Researcher: This site asks a binder to pair with lysine, arginine and aspartate side chains while also covering small nonpolar patches on helices and a loop. The target is a chemoreceptor zinc-binding domain-containing protein from Gammaproteobacteria, and the design is a 63-residue minibinder.

Target: MTIIKEIDAAVGAHGAWKQKLRNAINTGECESTPERVKQDNNCSFGKWLHYRIEEQYKASPYYEEVVSLHAAFHREAGSILALALNGDVEAASEKMKLCSEFSSLSASLTAKMREWQEFLQSEMKKQA

Starting design: SEAERHLKSDIIFLQNFRQDLSDMLDQAREKLEDGSLSEKQIRAMIQMLTVYGKEMAIRLRRQ

The two are predicted to dock like this:
């Protein structure tokens, strides 16, 4: 799968975490554990970022920033999941609101992933 | 199938947009009524709308 397609899939997969966390808040259940979710190397994108991405892309400032935002996203998502599974519904819901760290990380990660994708597409066009 | 994966992703995207927009409107209305809406909050709303707008355009182009 190309780096363009990897980033595209990652945006979708990390958008799905909002739904997973809301469902966990509503039900008190999730098939994933907070400990696994807090790790940035268990999801498909995290495995690709750390273990499969071609070395040429790791020198990019985009790579460094996406890795950083992605790790922070997972730590915050896992924190929220822990609250939800512990029955702390009000605390979990508050951390999902506008201006929360999670909301800011979610927006920043998506924006940076798409900025990286746009940069790569521009570079590929120059080399055509 | 790839088309099925895109459809599922687009549905989740739209559900997130609906929920975040609803939350944003509720917060904005409440804070306007009590005079507490801050510039920081307005910037956060614009950032979220900008991210959703750009993402929507990308998804439309891949169809």
């Amino acid at each position: 799968m190309t780096i363009i397609k990897e980033i595209d899939a990652a945006v979708g997969a990390h958008g799905a975490w909002k739904q997973k966390l809301r469902n966990a808040i509503n039900t008190g259940e999730c098939e994933s554990t907070p400990e696994r979710v807090k790790q940035d190397n268990n999801c498909s994108f995290g495995k690709w970022l750390h273990y499969r991405i071609e070395e040429q892309y790791k020198a990019s400032p985009y790579y460094e920033e996406v890795v950083s935002l992605h790790a922070a996203f997972h730590r915050e998502a896992g924190s929220i999941l822990a609250l939800a599974l512990n029955g702390d519904v009000e605390a979990a819901s508050e951390k999902m609101k506008l201006c929360s760290e999670f909301s800011s990380l979610s927006a920043s990660l998506t924006a940076k992933m798409r900025e990286w994708q746009e940069f790569l597409q521009s570079e590929m066009k120059k080399q055509a | 199938s790839e088309a099925e994966r895109h459809l599922k992703s687009d549905i989740i995207f739209l559900q997130n947009f609906r929920q975040d927009l609803s939350d944003m409107l509720d917060q904005a209305r409440e804070k306007l009524e009590d005079g507490s809406l801050s510039e920081k909050q307005i910037r956060a709303m614009i950032q979220m709308l900008t991210v959703y707008g750009k993402e929507m355009a990308i998804r439309l182009r891949r169809q």

How do they meet?

Modeller: All structures here, and all verdicts on binding, are computed rather than measured. The binder's first helix meets target Lys18 and Arg22, its second crosses target Ala107, Thr110 and Arg114, and both reach the target loop at Leu98. Mutations are always in the binder, and each mutant is compared with the template, the best design so far.

Researcher: Is V51Y/R59W affinity-enhancing, affinity-reducing or neutral?

Modeller: Strongly affinity-reducing, by prediction. Binder Val51 rests against target Ala107 and Thr110, while binder Arg59 sits near the like charge of target Arg114. The mutant cannot be placed reliably. Crowding by the larger rings is plausible, but neither mutation is isolated.

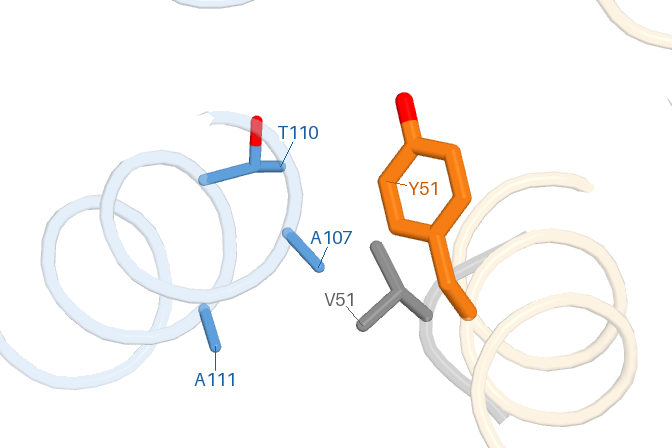
V51Y beside target Ala107, Thr110 and Ala111, with the old side chain gray, the new one orange and target residues blue. The close-ups each come from a single predicted structure, whose polar contacts are dashed; a bond that most other predictions lack is treated as absent in the text.

Researcher: Does H6F/D23V make the binder stickier?

Modeller: No, it is predicted to be less sticky. Binder His6 and Asp23 only graze target Asp8 and Arg22, respectively. With both made nonpolar, no dependable complex emerges, and such faint contacts hardly explain why.

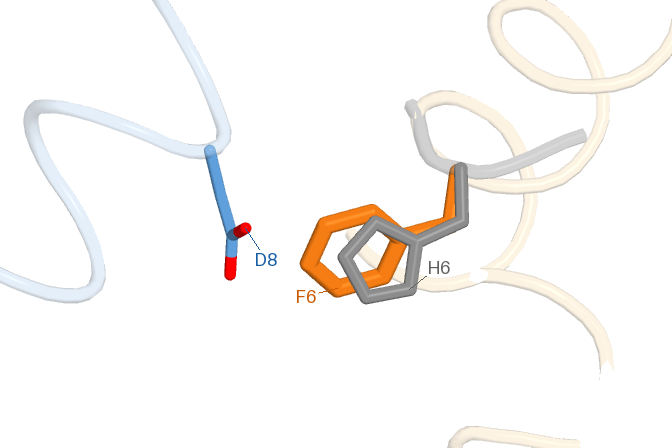
H6F beside target Asp8.

Researcher: In which direction does I12L/E55H/I58E push binding?

Modeller: Far downward, in the prediction. Binder Ile12 covers target Ala16, while binder Glu55 forms a salt bridge with target Arg114 and binder Ile58 lies against that arginine. The mutant's placement is uncertain; changing both partners of Arg114 may be costly.

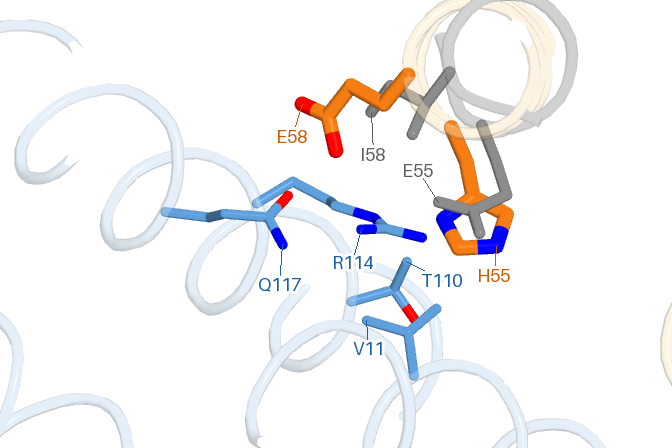
E55H/I58E overlaid on the template's pose, with target Val11, Thr110, Arg114 and Gln117.

Researcher: How would you classify M45Y?

Modeller: As strongly affinity-enhancing in the model, so it becomes the template. Binder Met45 touches target Leu98, whereas tyrosine reaches both Leu98 and Cys99. Binder Gln27 gains a hydrogen bond to the Leu98 backbone, and binder Gln47 now touches target Ala107 and hydrogen-bonds to Ser108. A broad, rigid ring probably seats the binder against the loop better than flexible methionine.

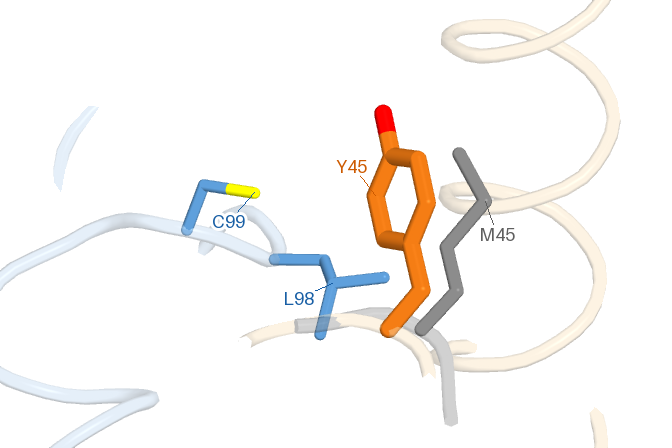
M45Y beside target Leu98 and Cys99.

Researcher: Is S9D/Y45F stickier?

Modeller: Yes, it is predicted to be stickier, and both mutations carry forward. Binder position 9 skims target Gly12 before and after. Binder Phe45 keeps target Leu98 but releases Cys99, whose backbone gains a hydrogen bond from binder Lys40. The tyrosine hydroxyl seems dispensable, though the credit cannot be divided between the mutations.

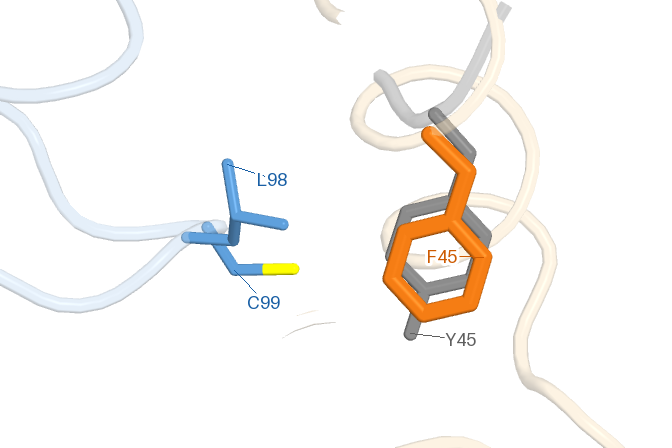
Y45F beside target Leu98 and Cys99.

Researcher: Which way does N16W/Q47D/I58D move binding?

Modeller: Sharply downward, as modelled. Binder Asn16 hydrogen-bonds to the target's Gly15 backbone, Gln19 and Arg22, a network that bulky tryptophan is unlikely to reproduce. The aspartates replace side chains meeting target Ala107, Ser108 and Arg114. Without a trustworthy mutant complex, the cause stays open.

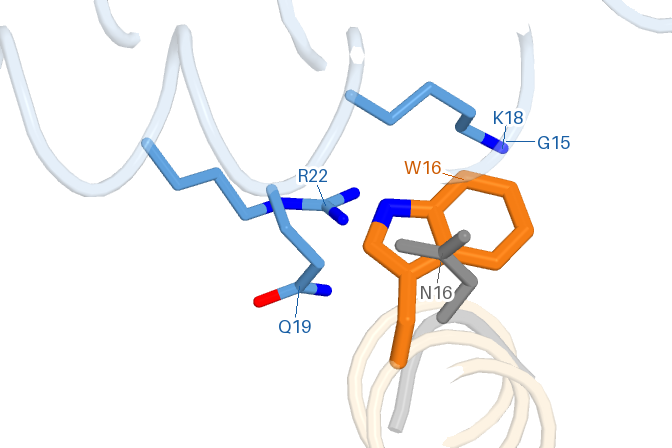
N16W overlaid on the template's pose, with target Gly15, Lys18, Gln19 and Arg22.

Researcher: Does K40Y/K54R enhance, reduce or preserve affinity?

Modeller: It greatly reduces predicted affinity. Binder Tyr40 loses the lysine's packing and backbone hydrogen bond with target Cys99. Binder Arg54, though still positive, gives up the salt bridge to target Glu118 and only brushes the nearby helix. Either loss could matter.

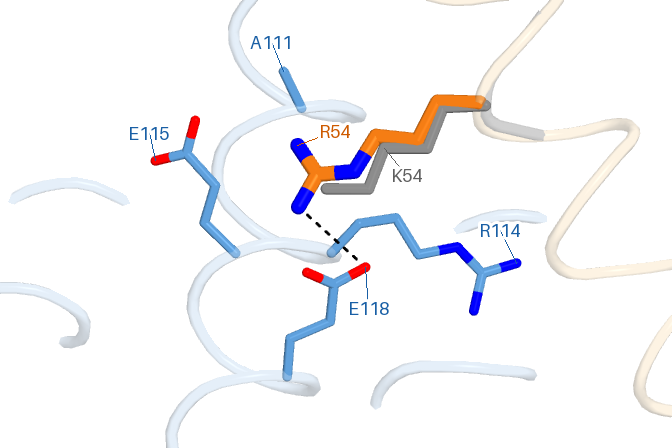
K54R among target Ala111, Arg114, Glu115 and Glu118.

Researcher: Does K54R alone make the binder stickier?

Modeller: No, it is modelled as about equally sticky, and the template stays. The arginine trades the bridge to target Glu118 for contact with target Arg114. That points to K40Y, alone or in combination, in the previous loss. Yet binder Lys40 loses its hydrogen bond here too, so that bond is not a sufficient explanation.

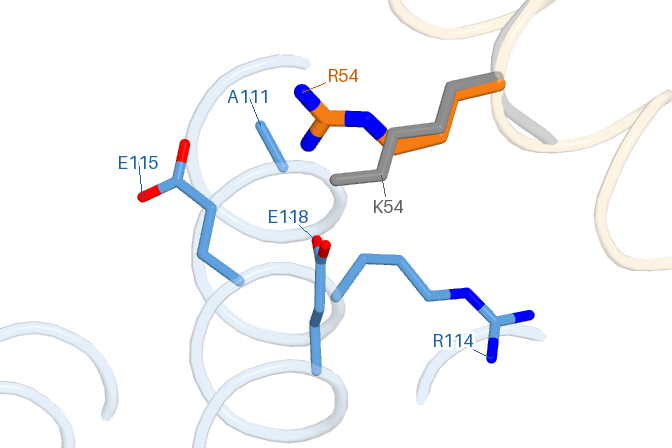
K54R with target Ala111, Arg114, Glu115 and Glu118.

Researcher: Where does I58V/R62G push binding?

Modeller: Steeply downward, by prediction. Binder Val58 still touches target Arg114, but glycine removes binder Arg62's salt bridge to target Asp8. Contacts with target Ala16 and Cys99 also go. The missing charge pair is a plausible cause, and glycine may also loosen the helix end.

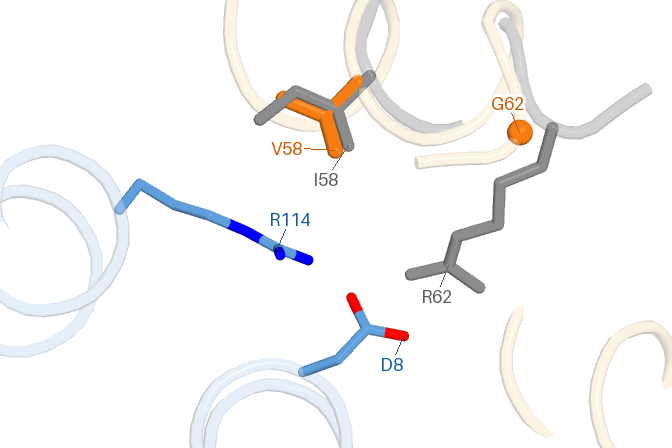
I58V/R62G beside target Asp8 and Arg114.

Researcher: Which class does Q19G/D23N/E55K fall into?

Modeller: It is computed to be strongly affinity-reducing. In the template, binder Gln19 hydrogen-bonds to target Gln19 and Arg22, and binder Asp23 to the target Leu98 backbone. E55K puts a positive charge where glutamate pairs with target Arg114. Repulsion is a reasonable guess, but the mutant has no reliable arrangement to inspect.

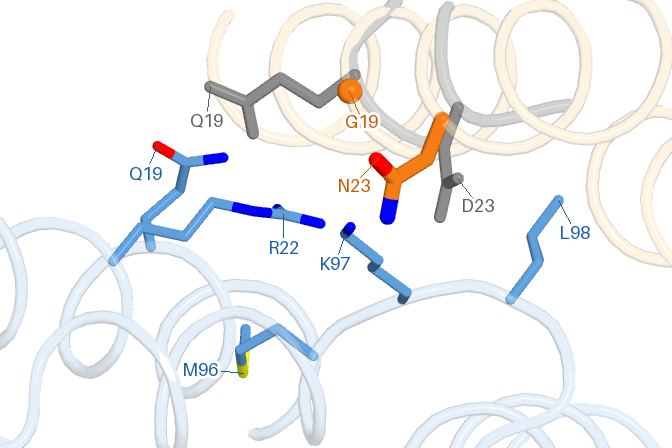
Q19G/D23N overlaid on the template's pose, with target Gln19, Arg22, Met96, Lys97 and Leu98.

Researcher: Is the binder stickier with Q41F?

Modeller: No, about equally sticky in the prediction, so the template stands. Binder Gln41 touches target Cys99, and phenylalanine adds Leu98. Binder Ala44 also reaches Leu98, but binder Asp23 loses its hydrogen bond there. The gains and losses may cancel.

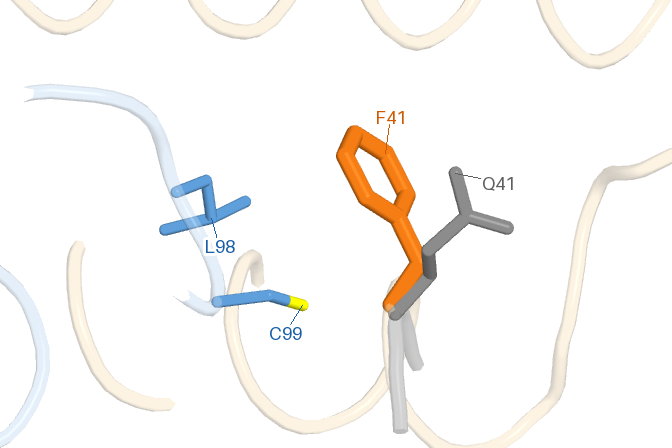
Q41F beside target Leu98 and Cys99.

Researcher: Which way does K40Q/Q47M/R59K push binding?

Modeller: A long way downward, as computed. Binder Gln40 only grazes target Cys99, and binder Met47 keeps target Ala107 but lacks the amide that bonded to Ser108. Binder Lys59 leaves the like charge of target Arg114, yet any relief seems outweighed. On the other helix, binder Asn16 loses contacts with target Lys18 and Gln19, suggesting a wider disturbance.

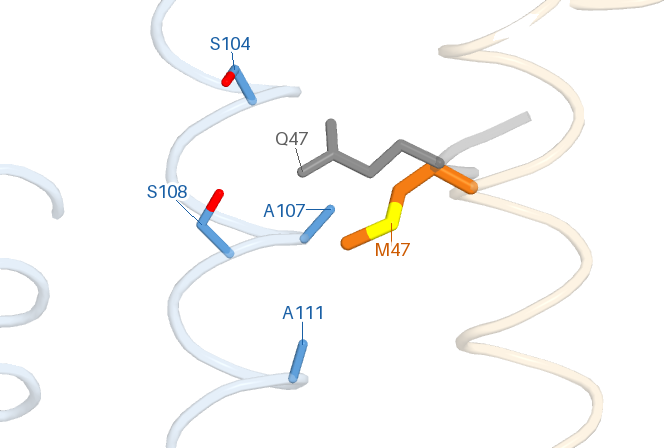
Q47M beside target Ser104, Ala107, Ser108 and Ala111.

Researcher: Is D9Q/V51F/E55D affinity-enhancing, affinity-reducing or neutral?

Modeller: Strongly affinity-reducing, in the prediction. Binder Asp9 scarcely meets the target, so suspicion falls more on the other mutations. Phenylalanine may be too large for binder Val51's place against target Ala107 and Thr110. Aspartate keeps binder Glu55's charge but is a carbon shorter, and may reach target Arg114 poorly. The complex is too uncertain to settle either idea.

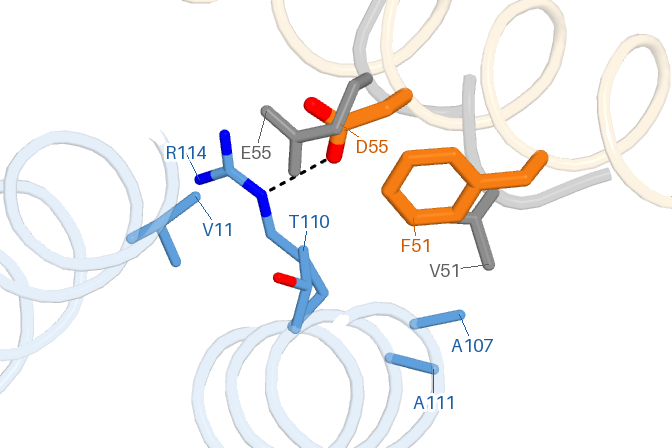
V51F/E55D with target Val11, Ala107, Thr110, Ala111 and Arg114.

Researcher: Does D23Q/K54E make the binder stickier?

Modeller: No, it is predicted to be much less sticky. Binder Gln23 preserves the aspartate's contacts with target Lys97 and Leu98. Binder Glu54 loses the bridge to target Glu118, while binder Lys40 and Ala44 let go of target Cys99. Since K54R loses that bridge without penalty, repulsion from the reversed charge is a likelier cause, though D23Q may contribute.

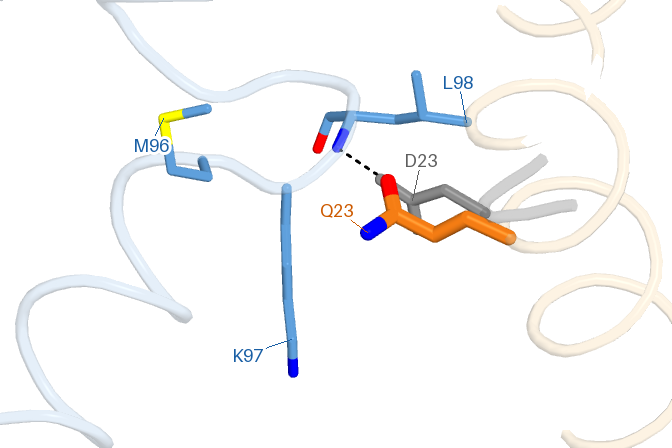
D23Q beside target Met96, Lys97 and Leu98.

Researcher: In which direction does N16D/D20T/Q27M take binding?

Modeller: Far downward, the model says. Binder Asp16 loses the asparagine's hydrogen bonds, perhaps because a carboxylate cannot donate as an amide does. Binder Thr20 forfeits salt bridges to target Lys18 and Arg22, and binder Met27 touches target Leu98 without the former backbone bond. A new bridge from binder Asp23 to target Arg22 apparently cannot compensate.

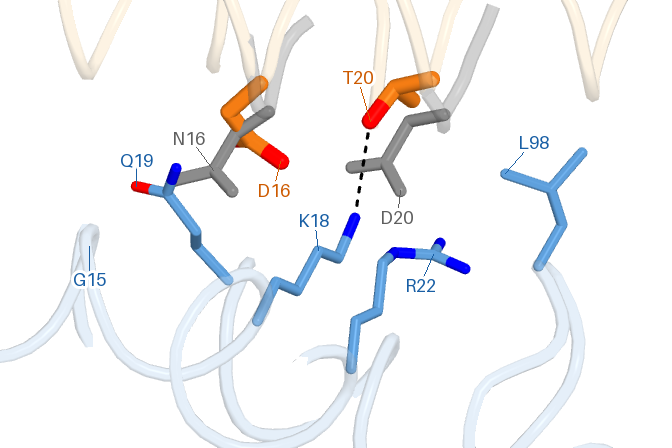
N16D/D20T with target Gly15, Lys18, Gln19, Arg22 and Leu98.

Researcher: How would you classify A28L/Q41F/K54R?

Modeller: As affinity-enhancing, by prediction, and all three mutations enter the template. Binder Phe41 covers target Leu98 as well as Cys99, binder Ala44 reaches Leu98, and binder Gln27 meets target Lys97 as binder Asp23 leaves the loop. Binder Arg54 drops the bridge to target Glu118, and binder position 28 has no lasting target contact before or after. Q41F and K54R are each neutral alone, so the gain seems to need A28L or the combination. Leucine might steady the binder's own fold, but the contacts do not show that.

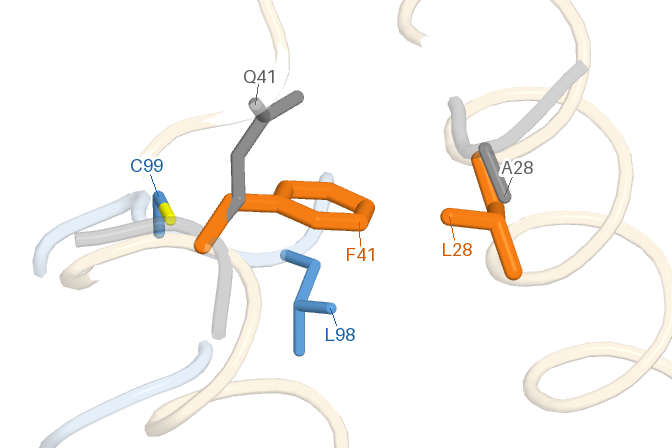
A28L/Q41F with target Leu98 and Cys99.

Researcher: Is D9R/R62M stickier?

Modeller: No, less sticky, as modelled. Binder Met62 abandons the salt bridge to target Asp8, and binder Arg9 takes it over from the other helix. Meanwhile binder Asn16 loses contacts with target Gly15, Lys18 and Gln19. The same charge pair, made from a different position, may hold the binder less favorably.

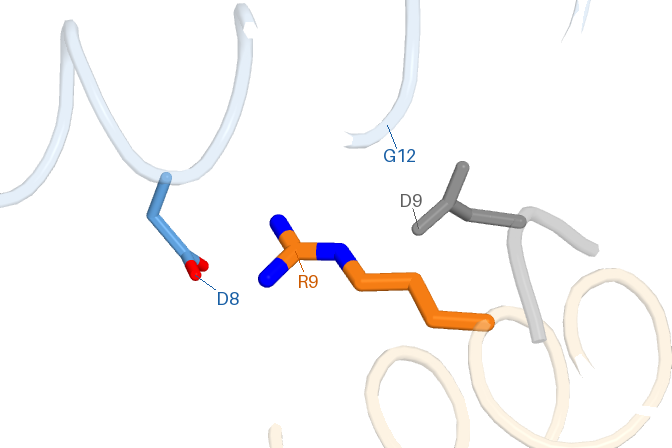
D9R beside target Asp8 and Gly12.

Researcher: Where does E55I push binding?

Modeller: Sharply downward, in the prediction. Binder Glu55 lies against target Thr110 and pairs with Arg114. Uncharged, branched isoleucine cannot make that pair, and no credible complex results. This mutation stands alone, so it is the clearest sign that glutamate matters here, consistent with the mutants carrying histidine, lysine or aspartate.

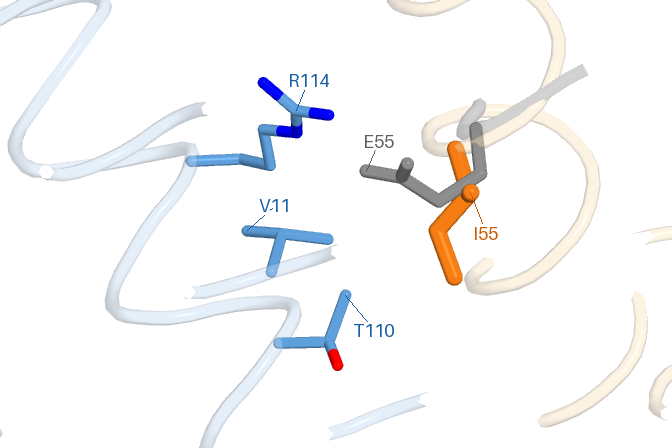
E55I overlaid on the template's pose, with target Val11, Thr110 and Arg114.

Researcher: Does F45L/Y52R enhance, reduce or preserve affinity?

Modeller: It reduces predicted affinity, so the template stays. Binder Leu45 still touches target Leu98, but binder Arg52 loses the tyrosine's hydrogen bond to target Lys18 and merely skims Ser106. Binder Asp23 picks up target Lys18, while binder Asn16 loses much of its network. Arginine may be unwelcome near that lysine, though losing the ring at position 45 could also count.

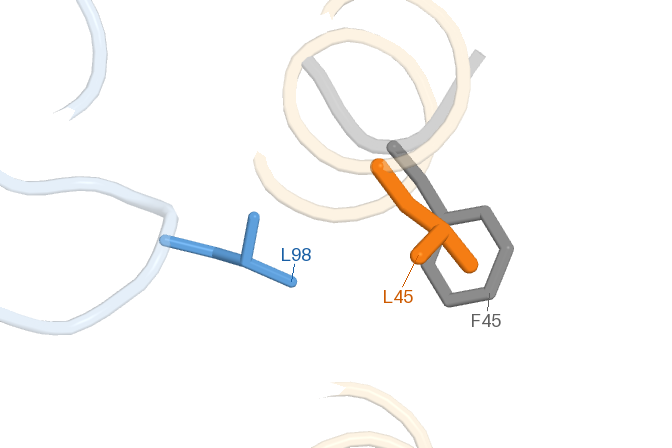
F45L beside target Leu98.

Researcher: Which design is best overall?

Modeller: The one carrying S9D/A28L/Q41F/M45F/K54R. It is predicted to bind far better than the start, and its interface is modelled with confidence.

Final design: SEAERHLKDDIIFLQNFRQDLSDMLDQLREKLEDGSLSEKFIRAFIQMLTVYGREMAIRLRRQ

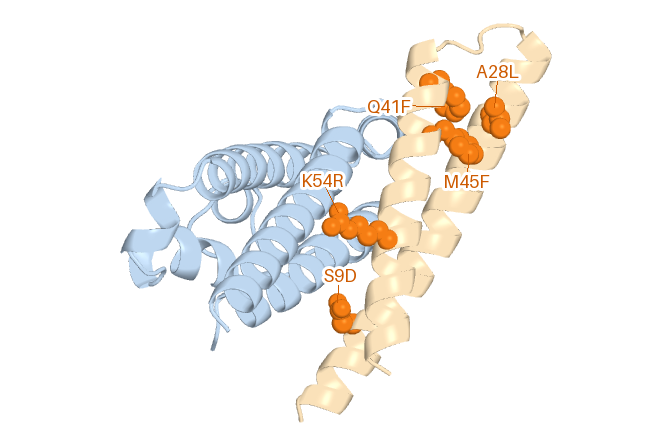
The whole final complex, with the target pale blue, the binder pale orange and side chains that differ from the start as orange spheres.

Researcher: What does this target want from a binder?

Modeller: The predictions favor nonpolar cover for the target's Leu98 and Cys99 loop. An aromatic ring at binder position 45 has the best support, with binder Met24, Phe41, Ala44 and Met48 completing the patch. Along the second helix, they favor compact Val51 against target Ala107 and Thr110, Glu55 and Ile58 at target Arg114, and Arg62 paired with target Asp8.

Around target Lys18 and Arg22, they favor polar partners: amides at binder positions 16 and 19, a carboxylate at 20 and tyrosine at 52. They disfavor replacing binder Glu55 and, less certainly because those mutations come in groups, large rings at 16 or 51, a negative charge at 54 or 58, and removing the positive charge at 62.